# Tuning a nanobody against YcgZ, one substitution at a time

The target is the putative two-component-system connector protein YcgZ from *Mixta*, and the binder is a nanobody.

Target sequence: MMQQQRWTPEAGCKPVQPYAMADSTIPTRQETLGQVVEDILRAGQSVNRKAICSRLLVKLDGAAGTEMETHYHGLLALVLGRE

Starting nanobody: QVQLQESGGGLEQPGGSLRLSCATSGVTIANSIMGWYRQAPGKQRELVATFFDERRKYYADFVEGRFTISRDNAKNTVYLQMNGLRPEDTAVYYCHALVDTDDGDDDKDYWGQGTQVTVSS

In silico complex, binder last:
Amino acid sequence: MMQQQRWTPEAGCKPVQPYAMADSTIPTRQETLGQVVEDILRAGQSVNRKAICSRLLVKLDGAAGTEMETHYHGLLALVLGRE
Amino acid sequence: QVQLQESGGGLEQPGGSLRLSCATSGVTIANSIMGWYRQAPGKQRELVATFFDERRKYYADFVEGRFTISRDNAKNTVYLQMNGLRPEDTAVYYCHALVDTDDGDDDKDYWGQGTQVTVSS
Repeated sequence: MMQQQRWTPEAGCKPVQPYAMADSTIPTRQETLGQVVEDILRAGQSVNRKAICSRLLVKLDGAAGTEMETHYHGLLALVLGRE
Repeated sequence: QVQLQESGGGLEQPGGSLRLSCATSGVTIANSIMGWYRQAPGKQRELVATFFDERRKYYADFVEGRFTISRDNAKNTVYLQMNGLRPEDTAVYYCHALVDTDDGDDDKDYWGQGTQVTVSS
């Protein structure tokens, strides 16, 4: 129940995550994909590339004209099999 | 058997236009995510455009409004209209389909053999 695992350097933990400020609010690819997968699972759906793309498309629609647009495009490219 | 067959590549001058076609068989493209990718020599294959449905199409930033992806369900064919061609667009262009498996729990990639686009410098 403790939420004090904060910025303070705790036993070799890295500094506070970069999105503590507005300019650092863009999540990592791992954070966004993790959230997307969690949302799919909570909805009782199968996790596959089309499901992930569908969720990313909704996010992209809401991010038009923002720096998040590039983030979601990159994730779509990743999921669609850049080999 | 799903088959993808690209055509329409060739040699163009800067500022010119080409229309790539991807004829498909063995798949209902209305139920598939269709895309175009390109690969220049010595570079990784990169996404150019994706067609999800009539309302949702996505383009890589480098496209800059010059290319349009479209679909003709009656002909089972996907297109890439390429306008304002530049030398840096020189690459092999590949059609791609992401298709649900029969059980709906997974999906599968299909790729065409590619069509060469060359834009002179």

Every structure and binding outcome described here was computed by a structure prediction model; none was measured. Residues are numbered sequentially along each chain, not by an antibody scheme.

## 1. D109Y

The first step replaced the aspartate at position 109, in the nanobody's CDR3, with tyrosine. D109 carried a negative charge and formed a salt bridge with the target's R49, a positively charged helix residue.

The result was a predicted loss, so the starting design remained the best design so far. The model found no reliable placement for the variant, so there are no new contacts to interpret. Tyrosine is much larger than aspartate, and its bulk may have been hard to accommodate here.

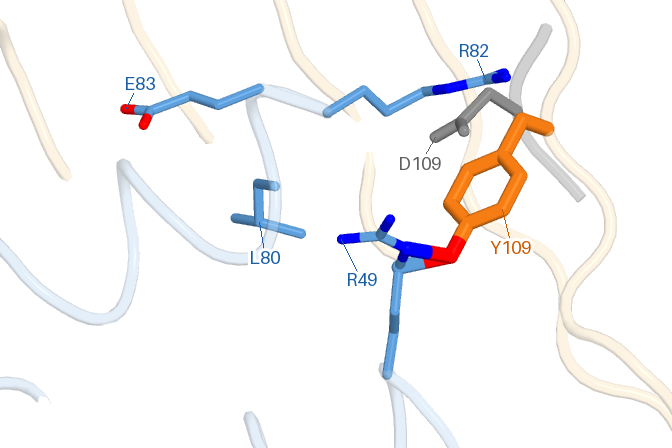
Close-up of D109Y, with the old side chain in gray, the new one in orange and target residues R49, L80, R82 and E83 in blue. Throughout, dashed lines are the polar contacts of just the one model drawn; the text follows the consensus of the predictions, so the two can differ.

## 2. D109V

The same CDR3 position was tried again, this time with valine. The starting point was unchanged: D109 in its salt bridge with the target's R49. Valine is small and has no charge, so it could not keep that bridge.

Predicted binding stayed about level, and the substitution was not carried forward. V109 rested against the target's L80 instead, a contact between two greasy side chains. The whole pose also moved: the binder's L47, T50 and Y58 gained contacts with H73, L57 and D61 respectively, while Y37 lost its hydrogen bond to the backbone of L80 and F52 lost touch with C53. The new hydrophobic contacts may have offset the lost charge pairing, though the shift makes this hard to pin on one residue.

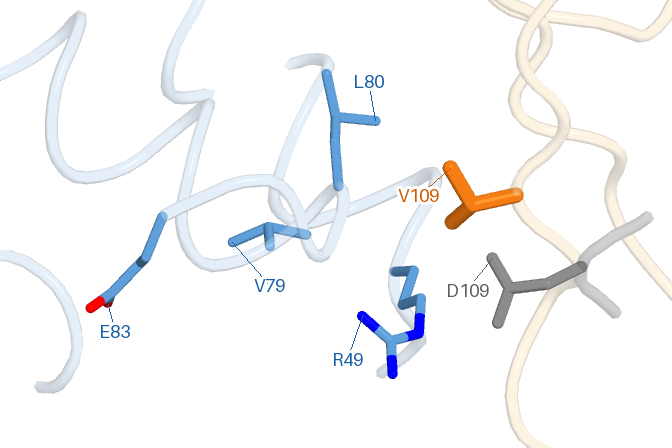
Close-up of D109V with target residues R49, V79, L80 and E83.

## 3. L98W

Next came position 98, near the start of CDR3, where leucine was exchanged for the much larger tryptophan. L98 lay against two neighboring target residues, R49 and K50.

The model predicted a loss, and L98 was kept. Again it gave no dependable pose, so the fate of the contacts with R49 and K50 is unknown. One plausible reading is that tryptophan was simply too big for the space leucine had filled.

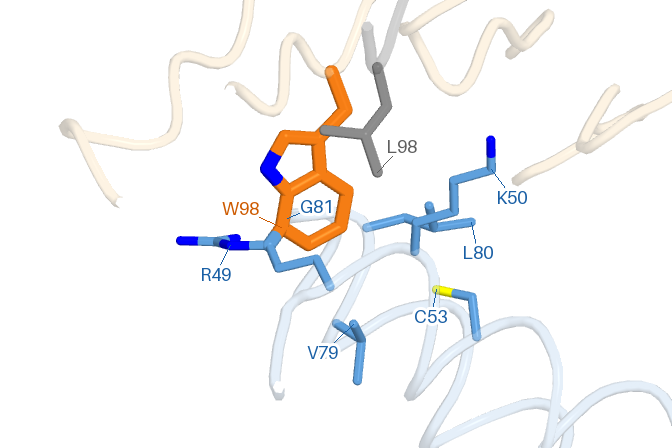
Close-up of L98W with target residues R49, K50, C53, V79, L80 and G81.

## 4. D100E

This step lengthened an acidic side chain in CDR3, turning aspartate 100 into glutamate. D100 sat against the target's K50 and formed a salt bridge with it. Both residues carry a negative charge, so the substitution tested length more than chemistry.

There was no real change in predicted binding, and D100 stayed. E100 still touched K50, but the salt bridge no longer appeared. Because the negative charge remained close to the lysine, much of the attraction may have survived.

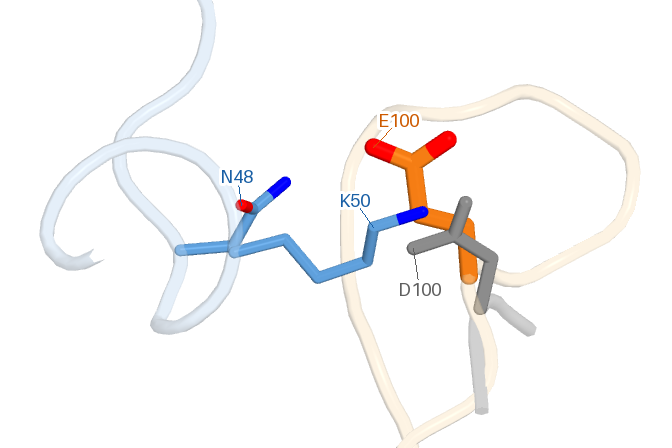
Close-up of D100E with target residues N48 and K50.

## 5. F52V

Attention moved to CDR2, where phenylalanine 52 was cut down to valine. F52 pressed its aromatic ring against C53 and L57, both on a helix of the target. Valine is also hydrophobic, but considerably smaller.

This was a predicted loss, and F52 remained. No trustworthy pose came out of the model. Valine offers less surface to cover a greasy patch, which probably weakened the binder's hold on this part of the helix.

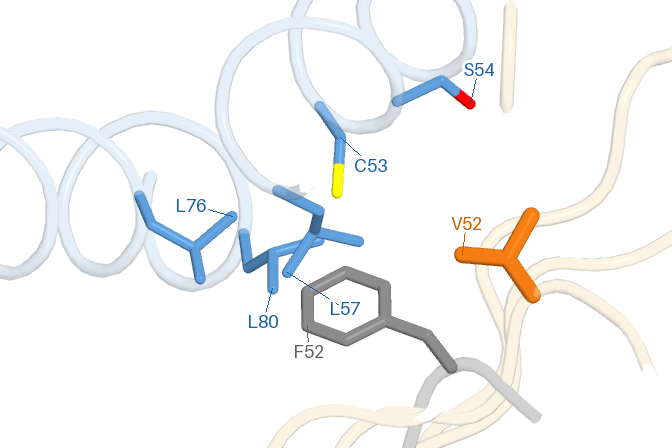
Close-up of F52V with target residues C53, S54, L57, L76 and L80.

## 6. D107H

Back in CDR3, histidine replaced the aspartate at 107. That residue was heavily engaged with the target: it made a salt bridge with R49, its side chain hydrogen-bonded to the backbone of R49 and K50, and its own backbone formed a further hydrogen bond to R49.

Predicted binding got worse, so D107 was retained. The model did not settle on a pose it could support, leaving the new contacts unknown. Histidine lacks aspartate's negative charge, and that is a likely handicap beside a positively charged arginine.

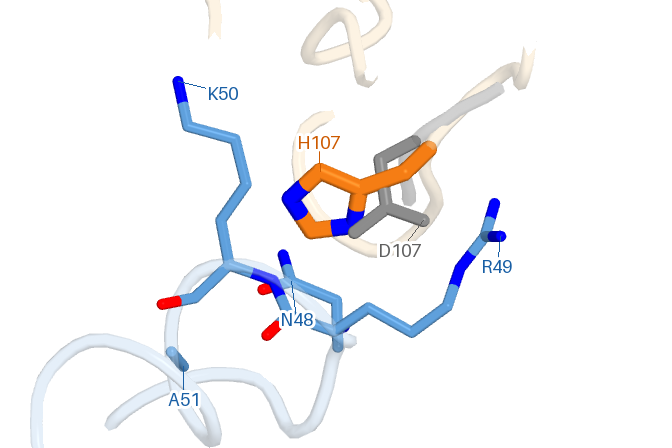
Close-up of D107H, with the variant laid onto the earlier design's pose, and target residues N48, R49, K50 and A51.

## 7. S32A

In CDR1, serine 32 became alanine, a trade of a small polar side chain for a small nonpolar one. S32 had only a marginal contact with the target's K50.

The model predicted a gain, and S32A was carried forward into the best design so far. A32 itself made no lasting contact with the target, while L47, in the binder's framework, now reached L80. Little was lost by removing a hydroxyl group that was hardly engaged, but the contacts do not fully explain why the design improved.

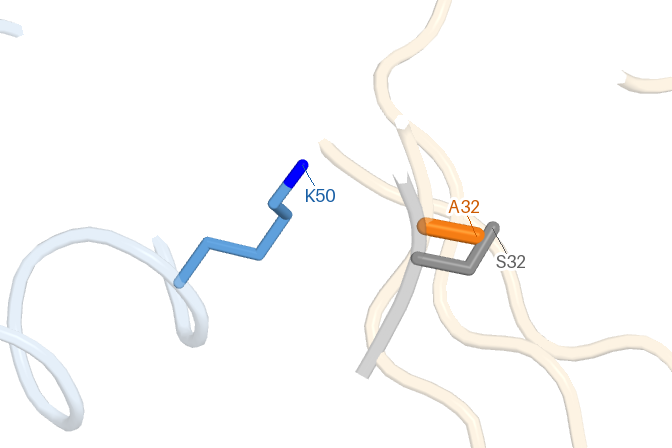
Close-up of S32A with target residue K50.

## 8. Y58M

With A32 in place, the next step changed tyrosine 58 in CDR2 to methionine. Y58 lay against the target's H73. The substitution gave up an aromatic ring and its hydroxyl group for a flexible, hydrophobic chain.

This brought another predicted gain, and Y58M joined S32A in the best design so far. M58 settled against L76 and A77, farther along the helix that holds H73. Both are hydrophobic, so a greasy, flexible side chain may suit them better than tyrosine did.

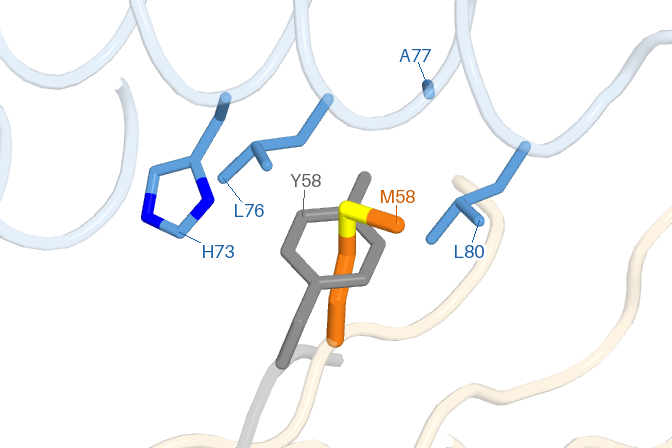
Close-up of Y58M with target residues H73, L76, A77 and L80.

## 9. M58V

Position 58 was then changed again, from the newly adopted methionine to valine. M58 was in contact with L76 and A77. Valine keeps the hydrophobic character but is shorter and branched.

The outcome was a large predicted loss, and M58 stayed. V58 touched H73 rather than L76 and A77, although the binder's L47 picked up a contact with A77. Being hydrophobic was evidently not enough in the model; the shorter side chain may not have covered the same patch.

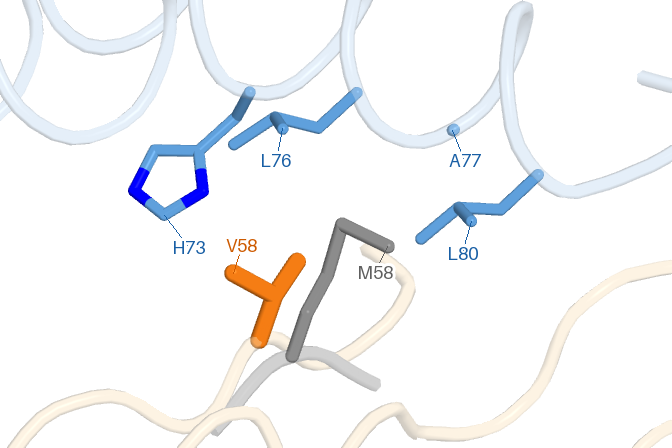
Close-up of M58V with target residues H73, L76, A77 and L80.

## 10. D105A

Here a CDR3 aspartate was trimmed to alanine. The side chain of D105 hydrogen-bonded to S46, in a loop of the target, and its backbone formed another hydrogen bond to N48.

Predicted binding held steady, and D105 was kept. A105 made only fleeting contact with S46, V47 and N48, and D107 no longer touched K50. Losing polar contacts at so little cost suggests that this loop contributes only modestly to the predicted binding.

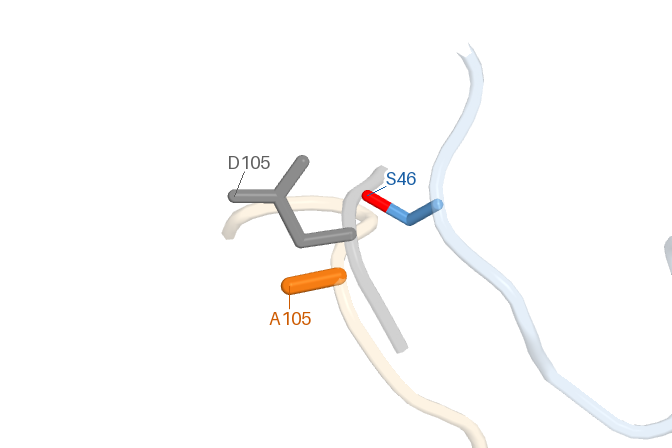
Close-up of D105A with target residue S46.

## 11. A32R

The alanine adopted earlier at position 32 was next replaced by arginine, a long, positively charged residue. A32 sat in CDR1 and did no more than graze the target's K50.

A predicted loss followed, so A32 remained. R32 found no stable partner on the target, and I33, L98 and D100 all lost their contacts with K50. L47 gained a contact with R82, and the backbone of G104 a hydrogen bond to N48. Placing a positive charge near a lysine probably caused repulsion, which would fit the loosened contacts around K50.

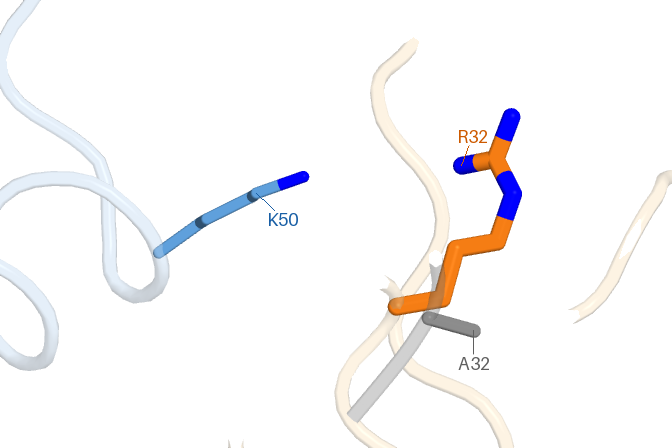
Close-up of A32R with target residue K50.

## 12. R56H

This step returned to CDR2 and exchanged arginine 56 for histidine. R56 lay along L57 and L60 and formed a salt bridge with D61, an acidic residue on the same target helix.

The model predicted a gain, making S32A/Y58M/R56H the best design so far. H56 kept its contact with L57 and now both touched and hydrogen-bonded to D61. The contact with L60 disappeared, as did the one between D107 and K50. Histidine can offer a polar group and a flat ring together, which may suit a spot where a leucine and an aspartate lie close by, though the contact changes alone do not make the gain obvious.

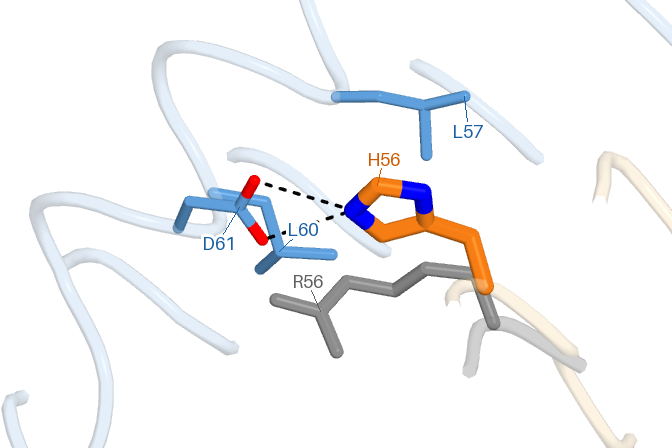
Close-up of R56H with target residues L57, L60 and D61.

## 13. H56F

Phenylalanine was then tried in place of the new histidine. H56 touched L57 and D61 and held a hydrogen bond to D61. This substitution kept an aromatic ring but removed its polar character.

Predicted binding declined, and H56 was retained. F56 still touched both L57 and D61, but the hydrogen bond was gone. That points to the polar link with D61 as the likely difference, since an acidic residue gains little from a purely hydrophobic neighbor.

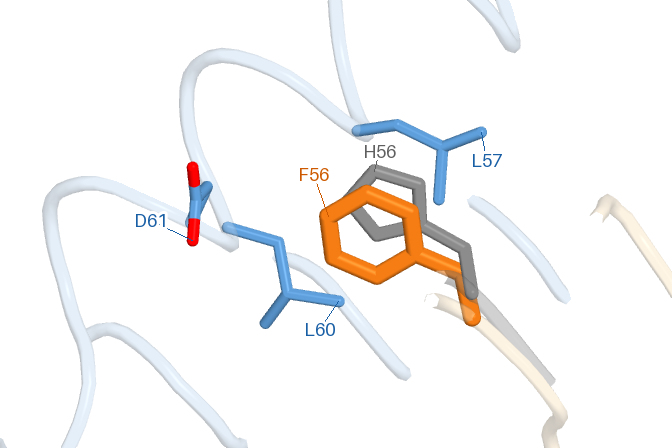
Close-up of H56F with target residues L57, L60 and D61.

## 14. R55K

Next door in CDR2, arginine 55 was changed to lysine, which is also positively charged. R55 formed a salt bridge with D61, the same target residue that H56 engaged.

The prediction barely moved, and R55 stayed. K55 made no lasting contact with the target, so the salt bridge was lost. It may have added little while H56 was already engaging D61.

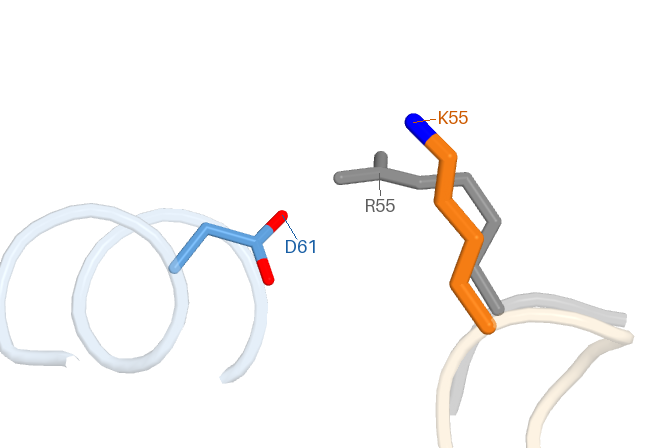
Close-up of R55K with target residue D61.

## 15. N31E

In CDR1, asparagine 31 became glutamate, adding a negative charge. N31 met the target through its backbone, which hydrogen-bonded to K50; its side chain had no listed role.

Predicted binding was essentially unchanged, and N31 was kept. E31 made the same backbone hydrogen bond, and D107 regained a contact with K50. Since the backbone does the work here, it is reasonable that swapping the side chain mattered little.

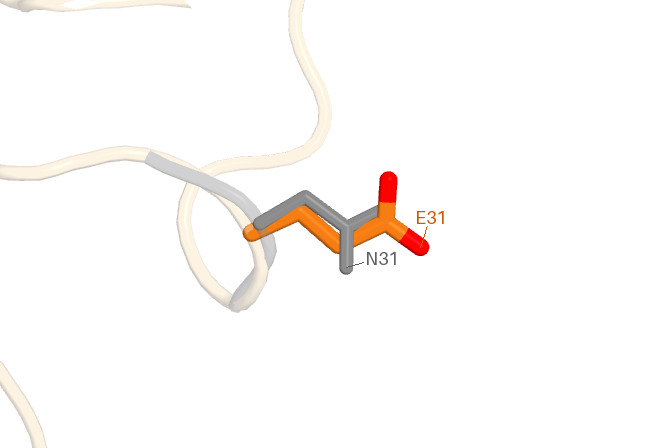
Close-up of N31E, where no target residue is close enough to be drawn.

## 16. F52L

Position 52 in CDR2 was revisited with leucine, which is larger than the valine tried before but still not aromatic. By this stage F52 covered a broad hydrophobic patch on the target: C53, L57, L76 and L80.

The model again predicted a loss, and F52 remained. L52 held on to L57 alone, and I33 lost its contact with K50. Leucine appears too small to span the patch that the phenylalanine ring covered.

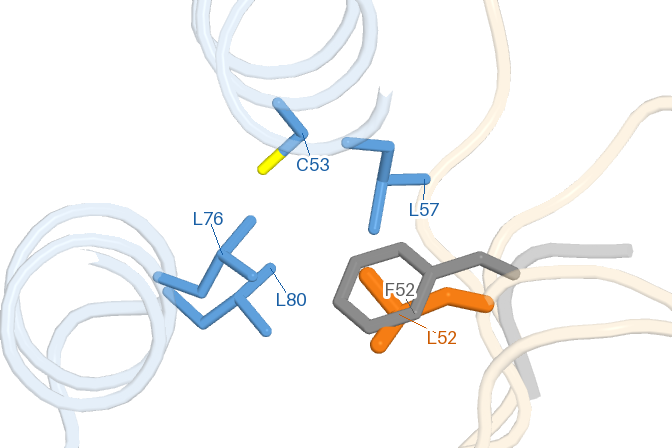
Close-up of F52L with target residues C53, L57, L76 and L80.

## 17. D107Y

A second replacement was tried at position 107 in CDR3, this time tyrosine. D107 touched N48 and R49, formed a salt bridge with R49, and hydrogen-bonded through its side chain to the backbone of R49 and K50.

This was a large predicted loss, so D107 stayed. Y107 still touched N48 and made a hydrogen bond to R49, but the salt bridge and the bonds to the target's backbone were gone. I33 also lost its contact with C53. As with histidine, the missing negative charge is the likeliest problem.

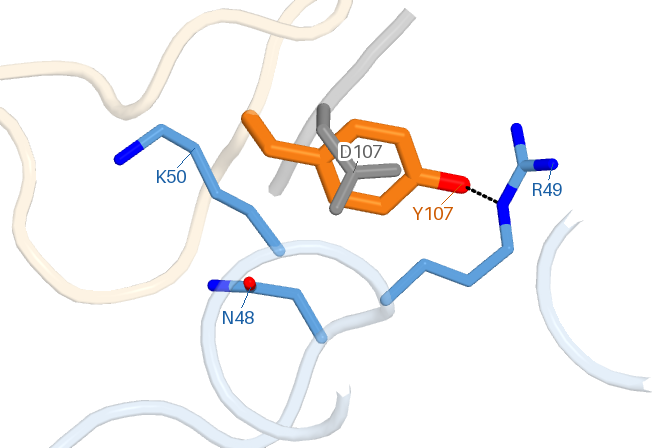
Close-up of D107Y with target residues N48, R49 and K50.

## 18. A30I

The last step enlarged alanine 30, in CDR1, to isoleucine. A30 had no lasting contact with the target.

Predicted binding came out much the same, and A30 was kept. I30 made no lasting contact either, which fits a position that sits outside the working interface.

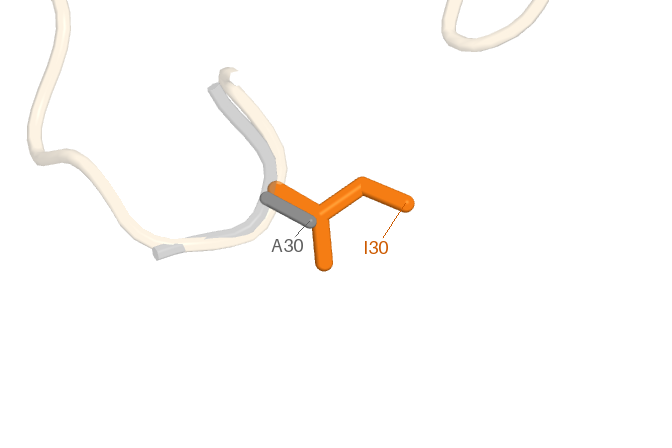
Close-up of A30I, where no target residue is close enough to be drawn.

## The final design

The best design overall carries S32A/Y58M/R56H, and its predicted gain over the starting nanobody is large.

Final nanobody: QVQLQESGGGLEQPGGSLRLSCATSGVTIANAIMGWYRQAPGKQRELVATFFDERHKMYADFVEGRFTISRDNAKNTVYLQMNGLRPEDTAVYYCHALVDTDDGDDDKDYWGQGTQVTVSS

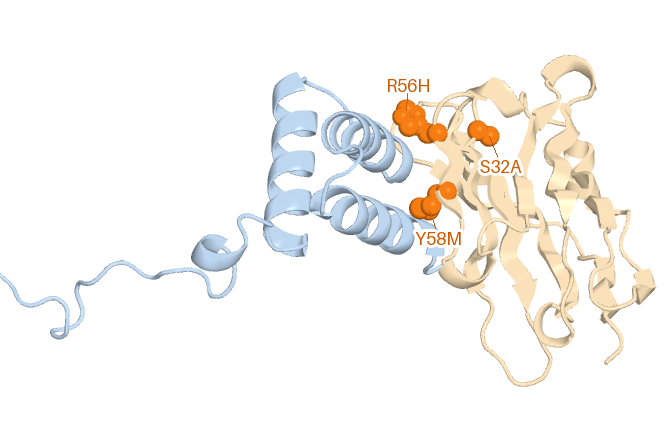
The whole final complex, with the target in pale blue, the binder in pale orange and the side chains that differ from the start as orange spheres.

## What this target wants from a binder

The predictions favor a binder that pairs a hydrophobic center with well-placed charges. At the center is F52, which covers C53, L57, L76 and L80. Both smaller hydrophobic replacements were predicted to do worse, so a large aromatic side chain looks valuable there. Position 58 favors a long, flexible hydrophobic residue: methionine was predicted to beat both tyrosine and valine beside H73, L76 and A77.

Around R49 and K50, the target favors negative charge. D107 is the clearest case, since neither histidine nor tyrosine made up for it. D100 tolerated glutamate, which is also acidic, but no neutral residue was tested there. D109 is less certain: valine held level while tyrosine did worse, so its salt bridge may be dispensable, and bulk is the likelier hazard. L98 also seems best left at a modest size.

Near D61, histidine at position 56 was predicted to outperform both arginine and phenylalanine, which favors a polar ring. The neighboring R55 could become lysine at little predicted cost.

Some positions ask mainly not to be disturbed. At position 32, a small, uncharged residue was favored, and a positive charge close to K50 is best avoided. Positions 30, 31 and 105 accepted the changes tried without a clear shift, so they look like poor places to seek large gains, though only one alternative was tested at each.